# Side-chain requirements of a minibinder against RusA

The starting design is a 69-residue minibinder that rests mainly by its third helix against the crossover junction endodeoxyribonuclease RusA from Idiomarina. All structures and mutational effects described here come from computation rather than experiment.

Target sequence: MITIELPFPPSTNTYYRNVRVGNRQMTKISQRGRKFRDECYWLLKQQRVCHKLSHSLRVTITLHPPTNQRRDLDNFNKALLDVMTHAGVYEDDSQIDHLTVIRSAVAKPGRVQVIIEPMGET

Starting design: GPFEIRLTEEQKEFIRSGLPYAREALKDPELRAEAERVIREAERMLREGRADLFLLAKVQAFLERMRNQ

Backbone model:
């Protein structure tokens, strides 16, 4: 079982931006997203959780938003999963076979706890 | 608190070597406010030898970004 503490993420629409390259629309990380990802990289290395896990995972995300402002619960998953993949907590998001996301009490500053466990115990 | 750590000598040296790049960022109006905050916090961390983990990560990320410009 791995427990991770991260800052409260930007929403998916803030973490990514759409850009036009020729006749195509492409999704790229925004400046705000890169700033968040760089901060999370240092945090994840310091917490010593970057083990490149390669097996099936159960991931639990507990959100502690910075305010009572209404937020869609699933707006933060992409940023959190991307920063953990980027830092090498696990190899790929496709390893996640069980994802739980929980809205919890406000924290100032906003925070997220992530719990990562092996999927099943056979 | 639970996220306060003692800085290693490697972490202190990373911060010390990065400060000149943050001082150059003061010249850019778009970066100035962030650079001022980072410099203040970095100098405090070096003086005290400890930091909040989240604040340390913000400082390290900014210094690395400025170093790579």
């Amino acid at each position: 079982m791995i427990t991770i503490e991260l800052p409260f993420p930007p929403s998916t629409n803030t973490y990514y931006r759409n850009v036009r390259v020729g006749n195509r629309q492409m999704t790229k990380i925004s400046q705000r997203g890169r700033k968040f990802r760089d901060e999370c990289y240092w945090l994840l290395k310091q917490q010593r959780v970057c083990h490149k896990l390669s097996h099936s995972l159960r991931v639990t995300i507990t959100l502690h938003p910075p305010t009572n402002q209404r937020r869609d619960l699933d707006n933060f998953n992409k940023a959190l999963l991307d920063v953990m993949t980027h830092a090498g907590v696990y190899e790929d998001d496709s390893q996640i076979d069980h994802l739980t996301v929980i809205r919890s009490a406000v924290a100032k500053p906003g925070r997220v706890q992530v719990i990562i466990e092996p999927m099943g115990e056979t | 608190g639970p996220f306060e750590i003692r800085l290693t000598e490697e972490q202190k040296e990373f911060i010390r070597s990065g400060l000149p790049y943050a001082r150059e960022a003061l010249k850019d109006p778009e970066l100035r406010a962030e650079a001022e905050r980072v410099i203040r916090e970095a100098e405090r961390m070096l003086r005290e030898g400890r930091a909040d983990l989240f604040l340390l990560a913000k400082v390290q990320a900014f210094l690395e970004r400025m170093r790579n410009q």

Along the binder's third helix, L53, A57, K58, Q60 and A61 meet a helical stretch of the target between D38 and Q47, while F54 reaches both target L43 and the strand residues E5, L6, P7 and R111. Nearer the binder's N-terminus, F3 lies against target E5, I5 and Q11 meet target Q46, and F14 rests on target W42. Target K35 forms a salt bridge with binder E34 and also lies near the like charge of binder R65. Each variant is made from, and compared with, the best design so far, called the working design.

## 1. A57→L

The A57→L mutation appears to leave predicted affinity far lower. In the starting design, this alanine of the third helix sits against target L43; with leucine, the binder can no longer be placed reliably. The helices probably approach too closely here to admit the larger side chain, and alanine is kept.

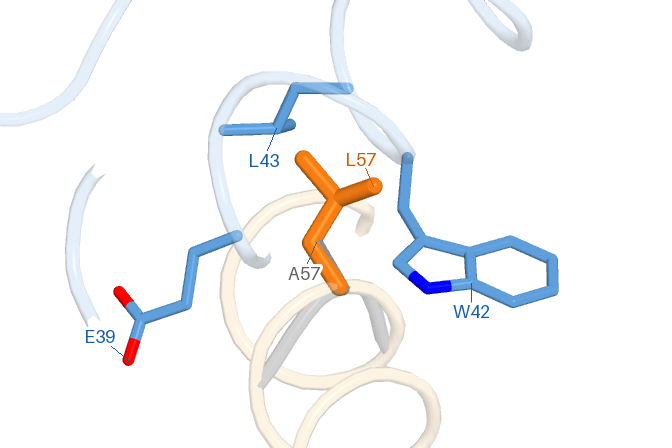
A57→L laid onto the earlier pose, with the old side chain in gray, the new one in orange and target E39, W42 and L43 in blue. Only one of the repeated predictions is pictured each time, with dashes for its possible hydrogen bonds; the text follows the consensus of the predictions, so the two can differ.

## 2. Q11→S

Relative to the working design, Q11→S is predicted to bind worse. Glutamine reaches from the first helix to hydrogen-bond with target Q46, whereas serine, presumably too short, makes no lasting contact. A new hydrogen bond between binder E64 and target W42 does not appear to compensate, so Q11 stays.

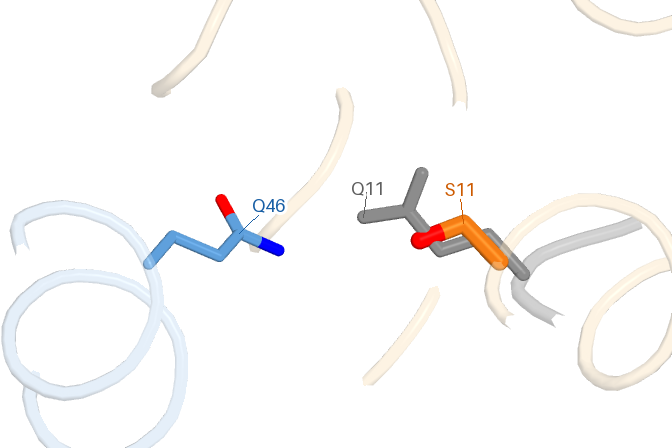
Q11→S beside target Q46.

## 3. K58→S

Given K58→S, binding is expected to be essentially unaltered. The lysine, on the third helix, lies against target E39 and forms a salt bridge with it. Serine substitutes a hydrogen bond to the same carboxylate. Elsewhere, binder E64 gains a hydrogen bond to target W42, and binder R65 no longer lies near target K35. These changes may offset the lost bridge, but the variant is not adopted.

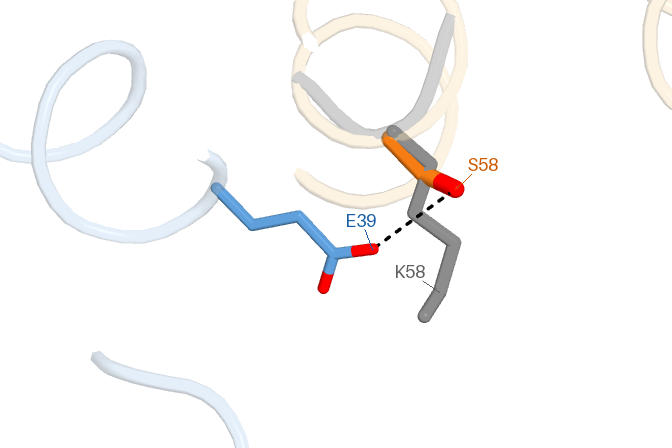
K58→S beside target E39.

## 4. F3→Y

The F3→Y variant binds the target better in the prediction. Both rings, carried on the binder's N-terminal loop, lie against target E5, so the contacts do not explain the gain. The hydroxyl may make the ring a more suitable neighbor for a charged residue. This variant becomes the working design.

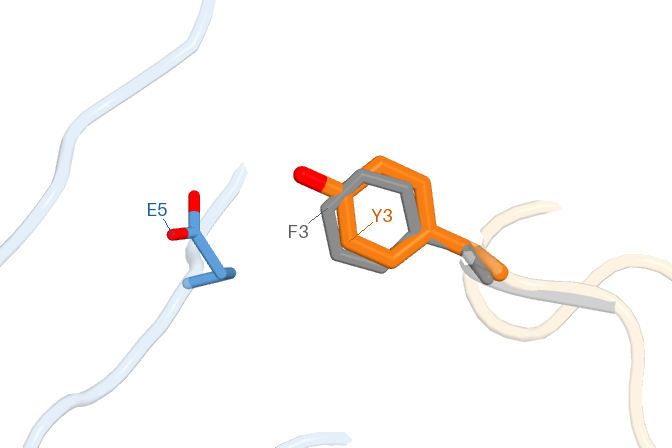
F3→Y beside target E5.

## 5. L53→I

It would seem that L53→I raises predicted affinity. From the third helix, isoleucine touches the same target residues as leucine: L43, Q46 and Q47. Since the two side chains are isomers, the gain plausibly reflects shape, with branching nearer the backbone fitting this surface more closely. I53 is carried forward with Y3.

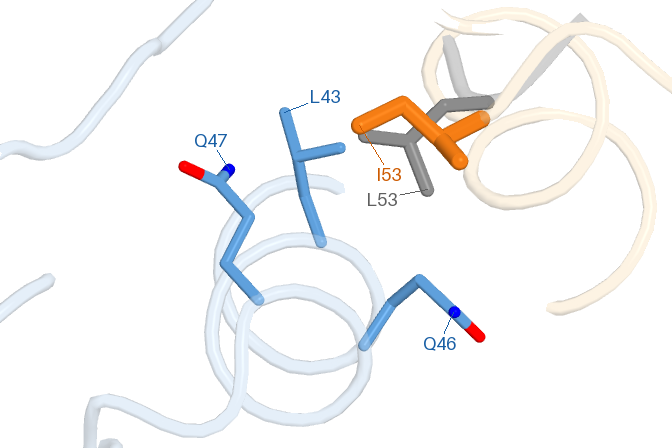
L53→I with target L43, Q46 and Q47.

## 6. R44→K

Against the working design, R44→K is computed to be about equivalent. Neither residue at this position in the second helix keeps contact with the target, and the positive charge is conserved, which is consistent with so little effect. R44 is retained.

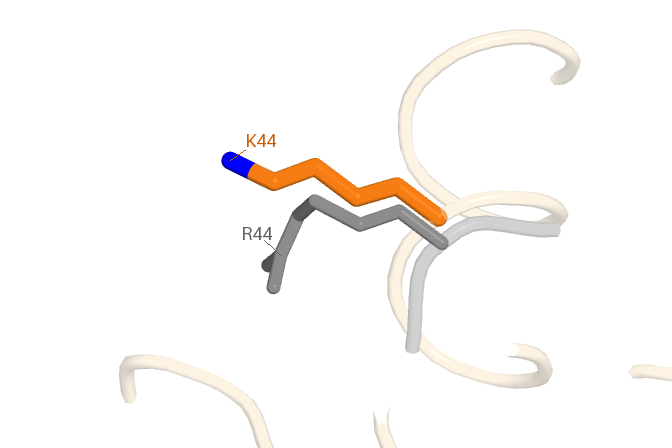
R44→K, with no target residue near enough to be drawn.

## 7. E64→A

With E64→A, the model expects much the same binding. In the working design, this glutamate of the third helix rests against target W42, which alanine only grazes. The contact therefore seems to contribute little, and the working design is unchanged.

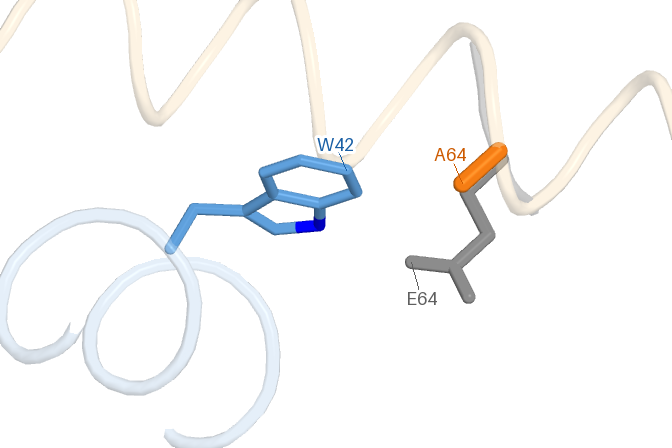
E64→A beside target W42.

## 8. I53→R and E64→R

The variant combining I53→R and E64→R is predicted to bind far worse. R53 still meets target L43 but gives up Q46 and Q47, while R64 continues to touch target W42. Binder Y3 also loses target E5, and binder Q11 loses its hydrogen bond to target Q46. A long, charged residue may fit poorly where isoleucine sat, although the two mutations are not tested separately. Neither is kept.

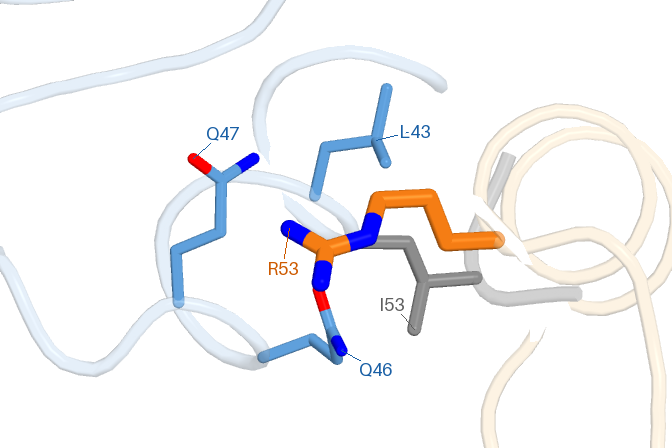
I53→R with target L43, Q46 and Q47.

## 9. Q60→Y

Q60→Y appears to lower the modelled affinity. Tyrosine, like glutamine, lies against target W42 from the third helix, but the surrounding contacts shift. Target Q46 gains binder L56 while losing both I53 and the Q11 hydrogen bond, and binder R65 ceases to rest on target K35. The bulky ring may alter how the helix is seated, and Q60 remains.

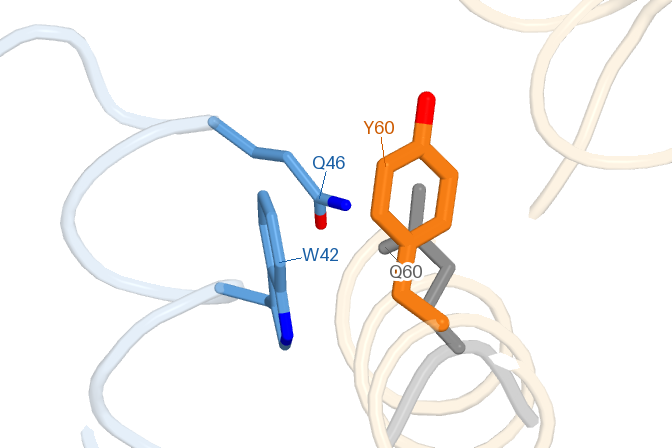
Q60→Y with target W42 and Q46.

## 10. Y3→R and L31→Y

Compared with the working design, Y3→R together with L31→Y gives better predicted binding. In the loop, arginine replaces the ring's contact with target E5 by a salt bridge. Position 31, in the second helix, has no persistent target contact before or after. Charge pairing is the more evident explanation, but no variant isolates it, and an indirect contribution from Y31 is possible. Both mutations enter the working design.

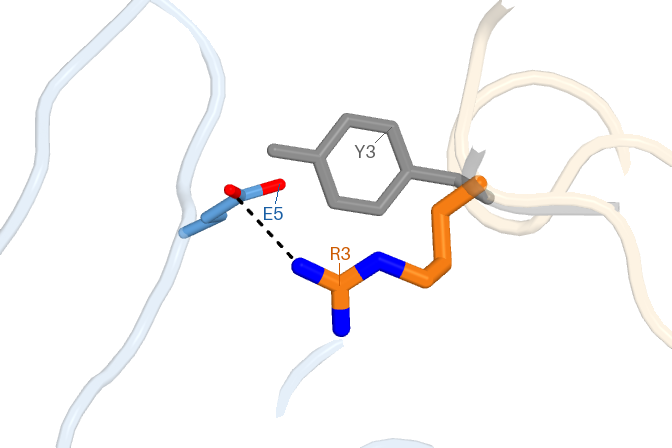
Y3→R beside target E5.

## 11. F14→Y

Given F14→Y, expected binding is about the same. Either ring extends from the first helix to lie on target W42, so the hydroxyl seems to be tolerated. Binder E64 loses both its packing and its hydrogen bond with W42, again suggesting that these are dispensable. F14 is retained.

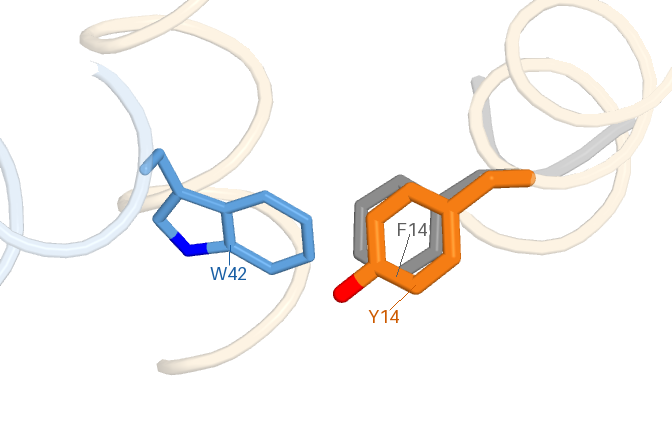
F14→Y beside target W42.

## 12. E34→K

The E34→K variant is modelled as a far weaker binder. The glutamate on the second helix forms a salt bridge with target K35, whereas lysine finds no stable partner on the target. Reversing the charge removes an attraction and probably introduces repulsion. The working design keeps E34.

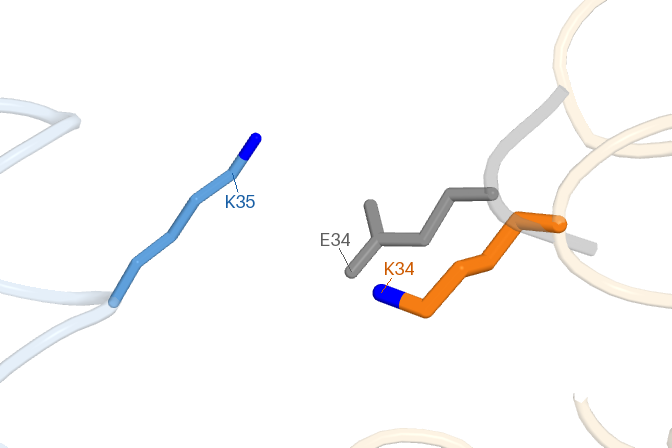
E34→K beside target K35.

## 13. F54→Y

It would seem that F54→Y leaves predicted affinity far lower. Tyrosine preserves the contacts with target L6, P7, L43 and R111 but loses E5. Along the same helix, binder I53 loses target Q47, A57 loses target W42, and E64 loses its hydrogen bond to W42. The site between the target's strands and helix may have no room or suitable partner for a hydroxyl, so that accommodating one disturbs the neighboring contacts. F54 stays.

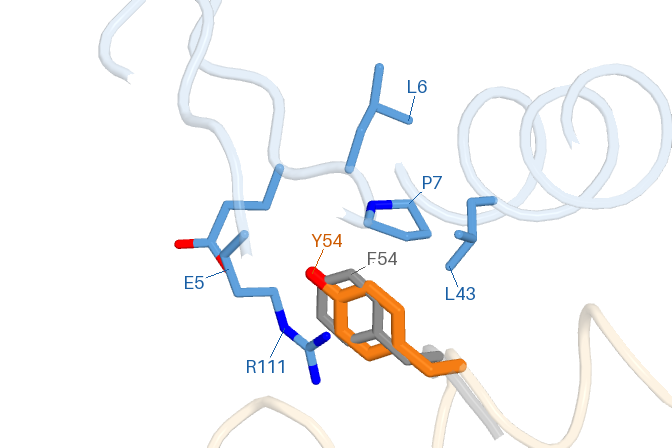
F54→Y among target E5, L6, P7, L43 and R111.

## 14. A61→R

Set against the working design, A61→R is computed to bind far worse. The alanine of the third helix lies against target D38 and E39, and with arginine no dependable binding arrangement emerges. Although those acidic residues might attract a positive charge, the space beside them is probably too shallow for so large a side chain. The mutation is discarded.

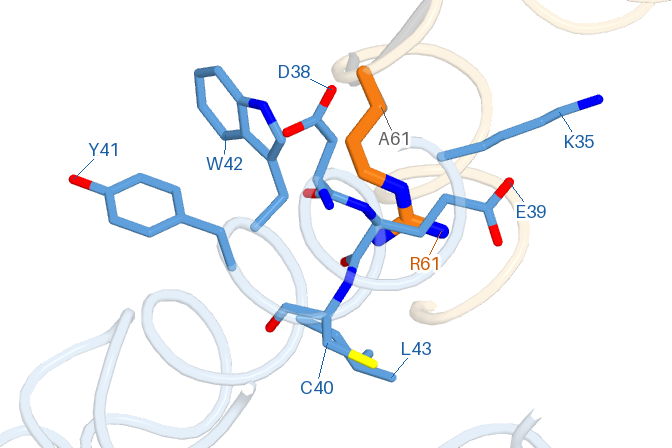
A61→R laid onto the earlier pose, with target residues including K35, D38, E39 and W42.

## 15. Q60→M

With Q60→M, the model expects diminished binding. Methionine maintains the contact with target W42, but binder I53 loses target Q46, as it does in the Q60→Y variant. Touching the tryptophan thus seems insufficient, and glutamine's shape or polarity may help to position the helix. Q60 is kept.

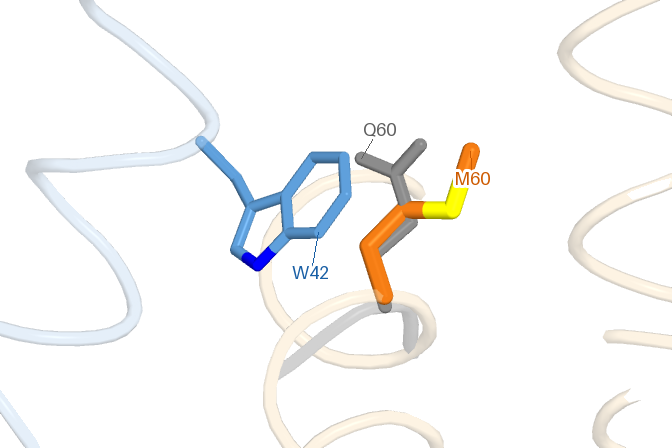
Q60→M beside target W42.

## 16. E34→I and A61→N

The variant carrying E34→I and A61→N binds far worse in the prediction, and its placement on the target is uncertain. Isoleucine cannot reproduce the salt bridge to target K35, and asparagine adds bulk where alanine meets target D38 and E39. Earlier variants implicate both positions, so either mutation or both could be responsible. Neither is adopted.

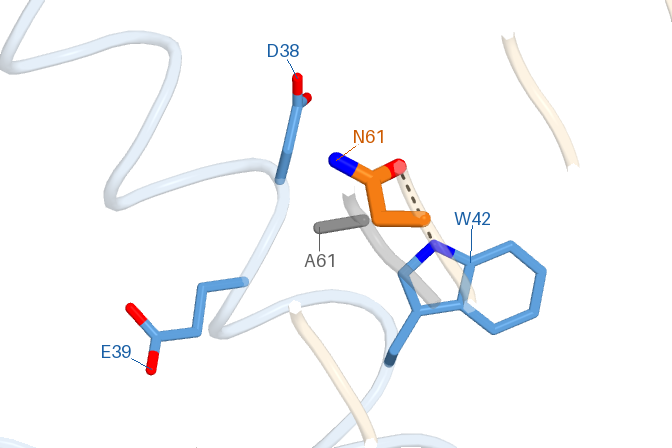
A61→N with target D38, E39 and W42.

## 17. K58→L and A61→P

Together, K58→L and A61→P appear to leave predicted affinity far lower, and the complex has no well-defined geometry. Leucine lacks the charge that pairs with target E39, while proline is likely to distort the third helix opposite target D38 and E39. The tolerance of serine at position 58 points toward the proline, although leucine is not tested alone. The working design is unchanged.

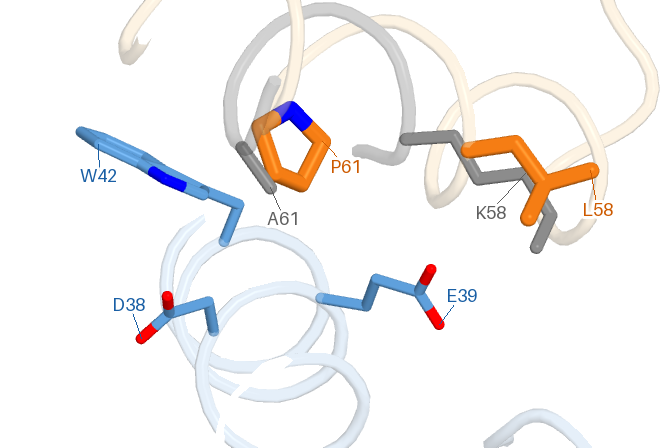
K58→L and A61→P with target D38, E39 and W42.

## 18. F14→K

Relative to the working design, F14→K is predicted to bind worse. Lysine still lies against target W42, while binder E64 loses its hydrogen bond to that residue. Because F14→Y loses the same bond without evident cost, the likelier cause is the exchange of an aromatic ring for a flexible, charged chain. F14 remains.

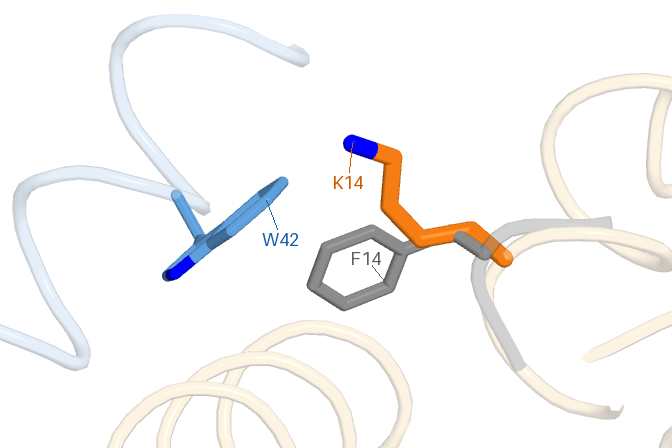
F14→K beside target W42.

## 19. E64→Q

Given E64→Q, binding is expected to be largely unaltered. Glutamate both rests on and hydrogen-bonds to target W42, whereas glutamine makes only marginal contact. As with alanine here, the result suggests that the interface depends little on this side chain. The mutation is not carried forward.

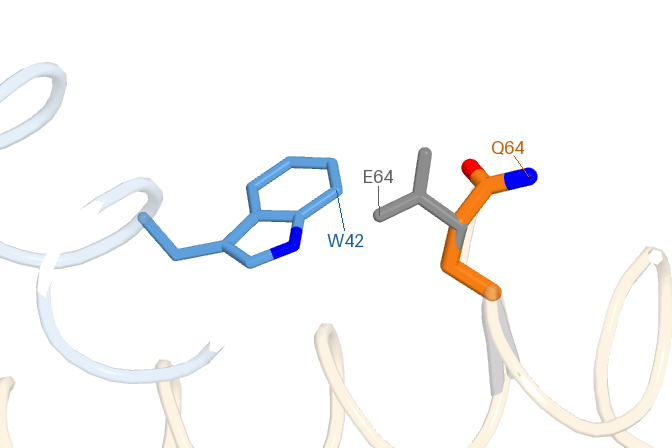
E64→Q beside target W42.

## The final design and the preferences of the target

The best design overall is variant 10, which differs from the start by F3→R, L31→Y and L53→I. It is predicted to bind far better than the starting design, and its interface is modelled with confidence.

Final design: GPREIRLTEEQKEFIRSGLPYAREALKDPEYRAEAERVIREAERMLREGRADIFLLAKVQAFLERMRNQ

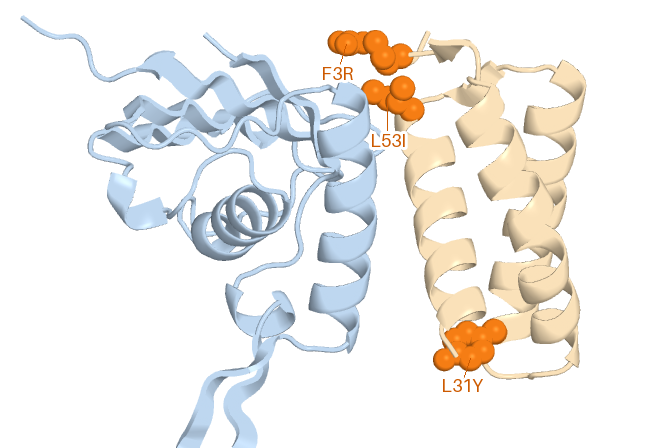
The final complex, with the target in pale blue, the binder in pale orange and the side chains that differ from the start as orange spheres.

The predictions favor a binder whose third helix lies close against the target. That fit calls for alanine at position 57, against target W42 and L43, and at position 61, against target D38 and E39. Phenylalanine is strongly preferred to tyrosine at position 54, between the target's helix and strands, and isoleucine is preferred to leucine at position 53. Around target W42, the predictions favor an aromatic ring at binder position 14 and glutamine at position 60, while binder Q11 supplies a hydrogen bond to target Q46.

Complementary charges flank this core. Glutamate at binder position 34 pairs with target K35, and arginine at position 3 pairs with target E5, although its benefit is seen only alongside Y31. Other binder positions are more permissive, with position 58 accepting serine, position 64 alanine or glutamine, and position 44 lysine.

The changes to avoid, according to the predictions, are added bulk at binder positions 57 and 61, a hydroxyl on the ring at 54, lysine at 34 or 14, a shortened side chain at 11, and tyrosine or methionine at 60. Proline at 61 and arginine at 53 are also suspect, though each is tested only together with another mutation.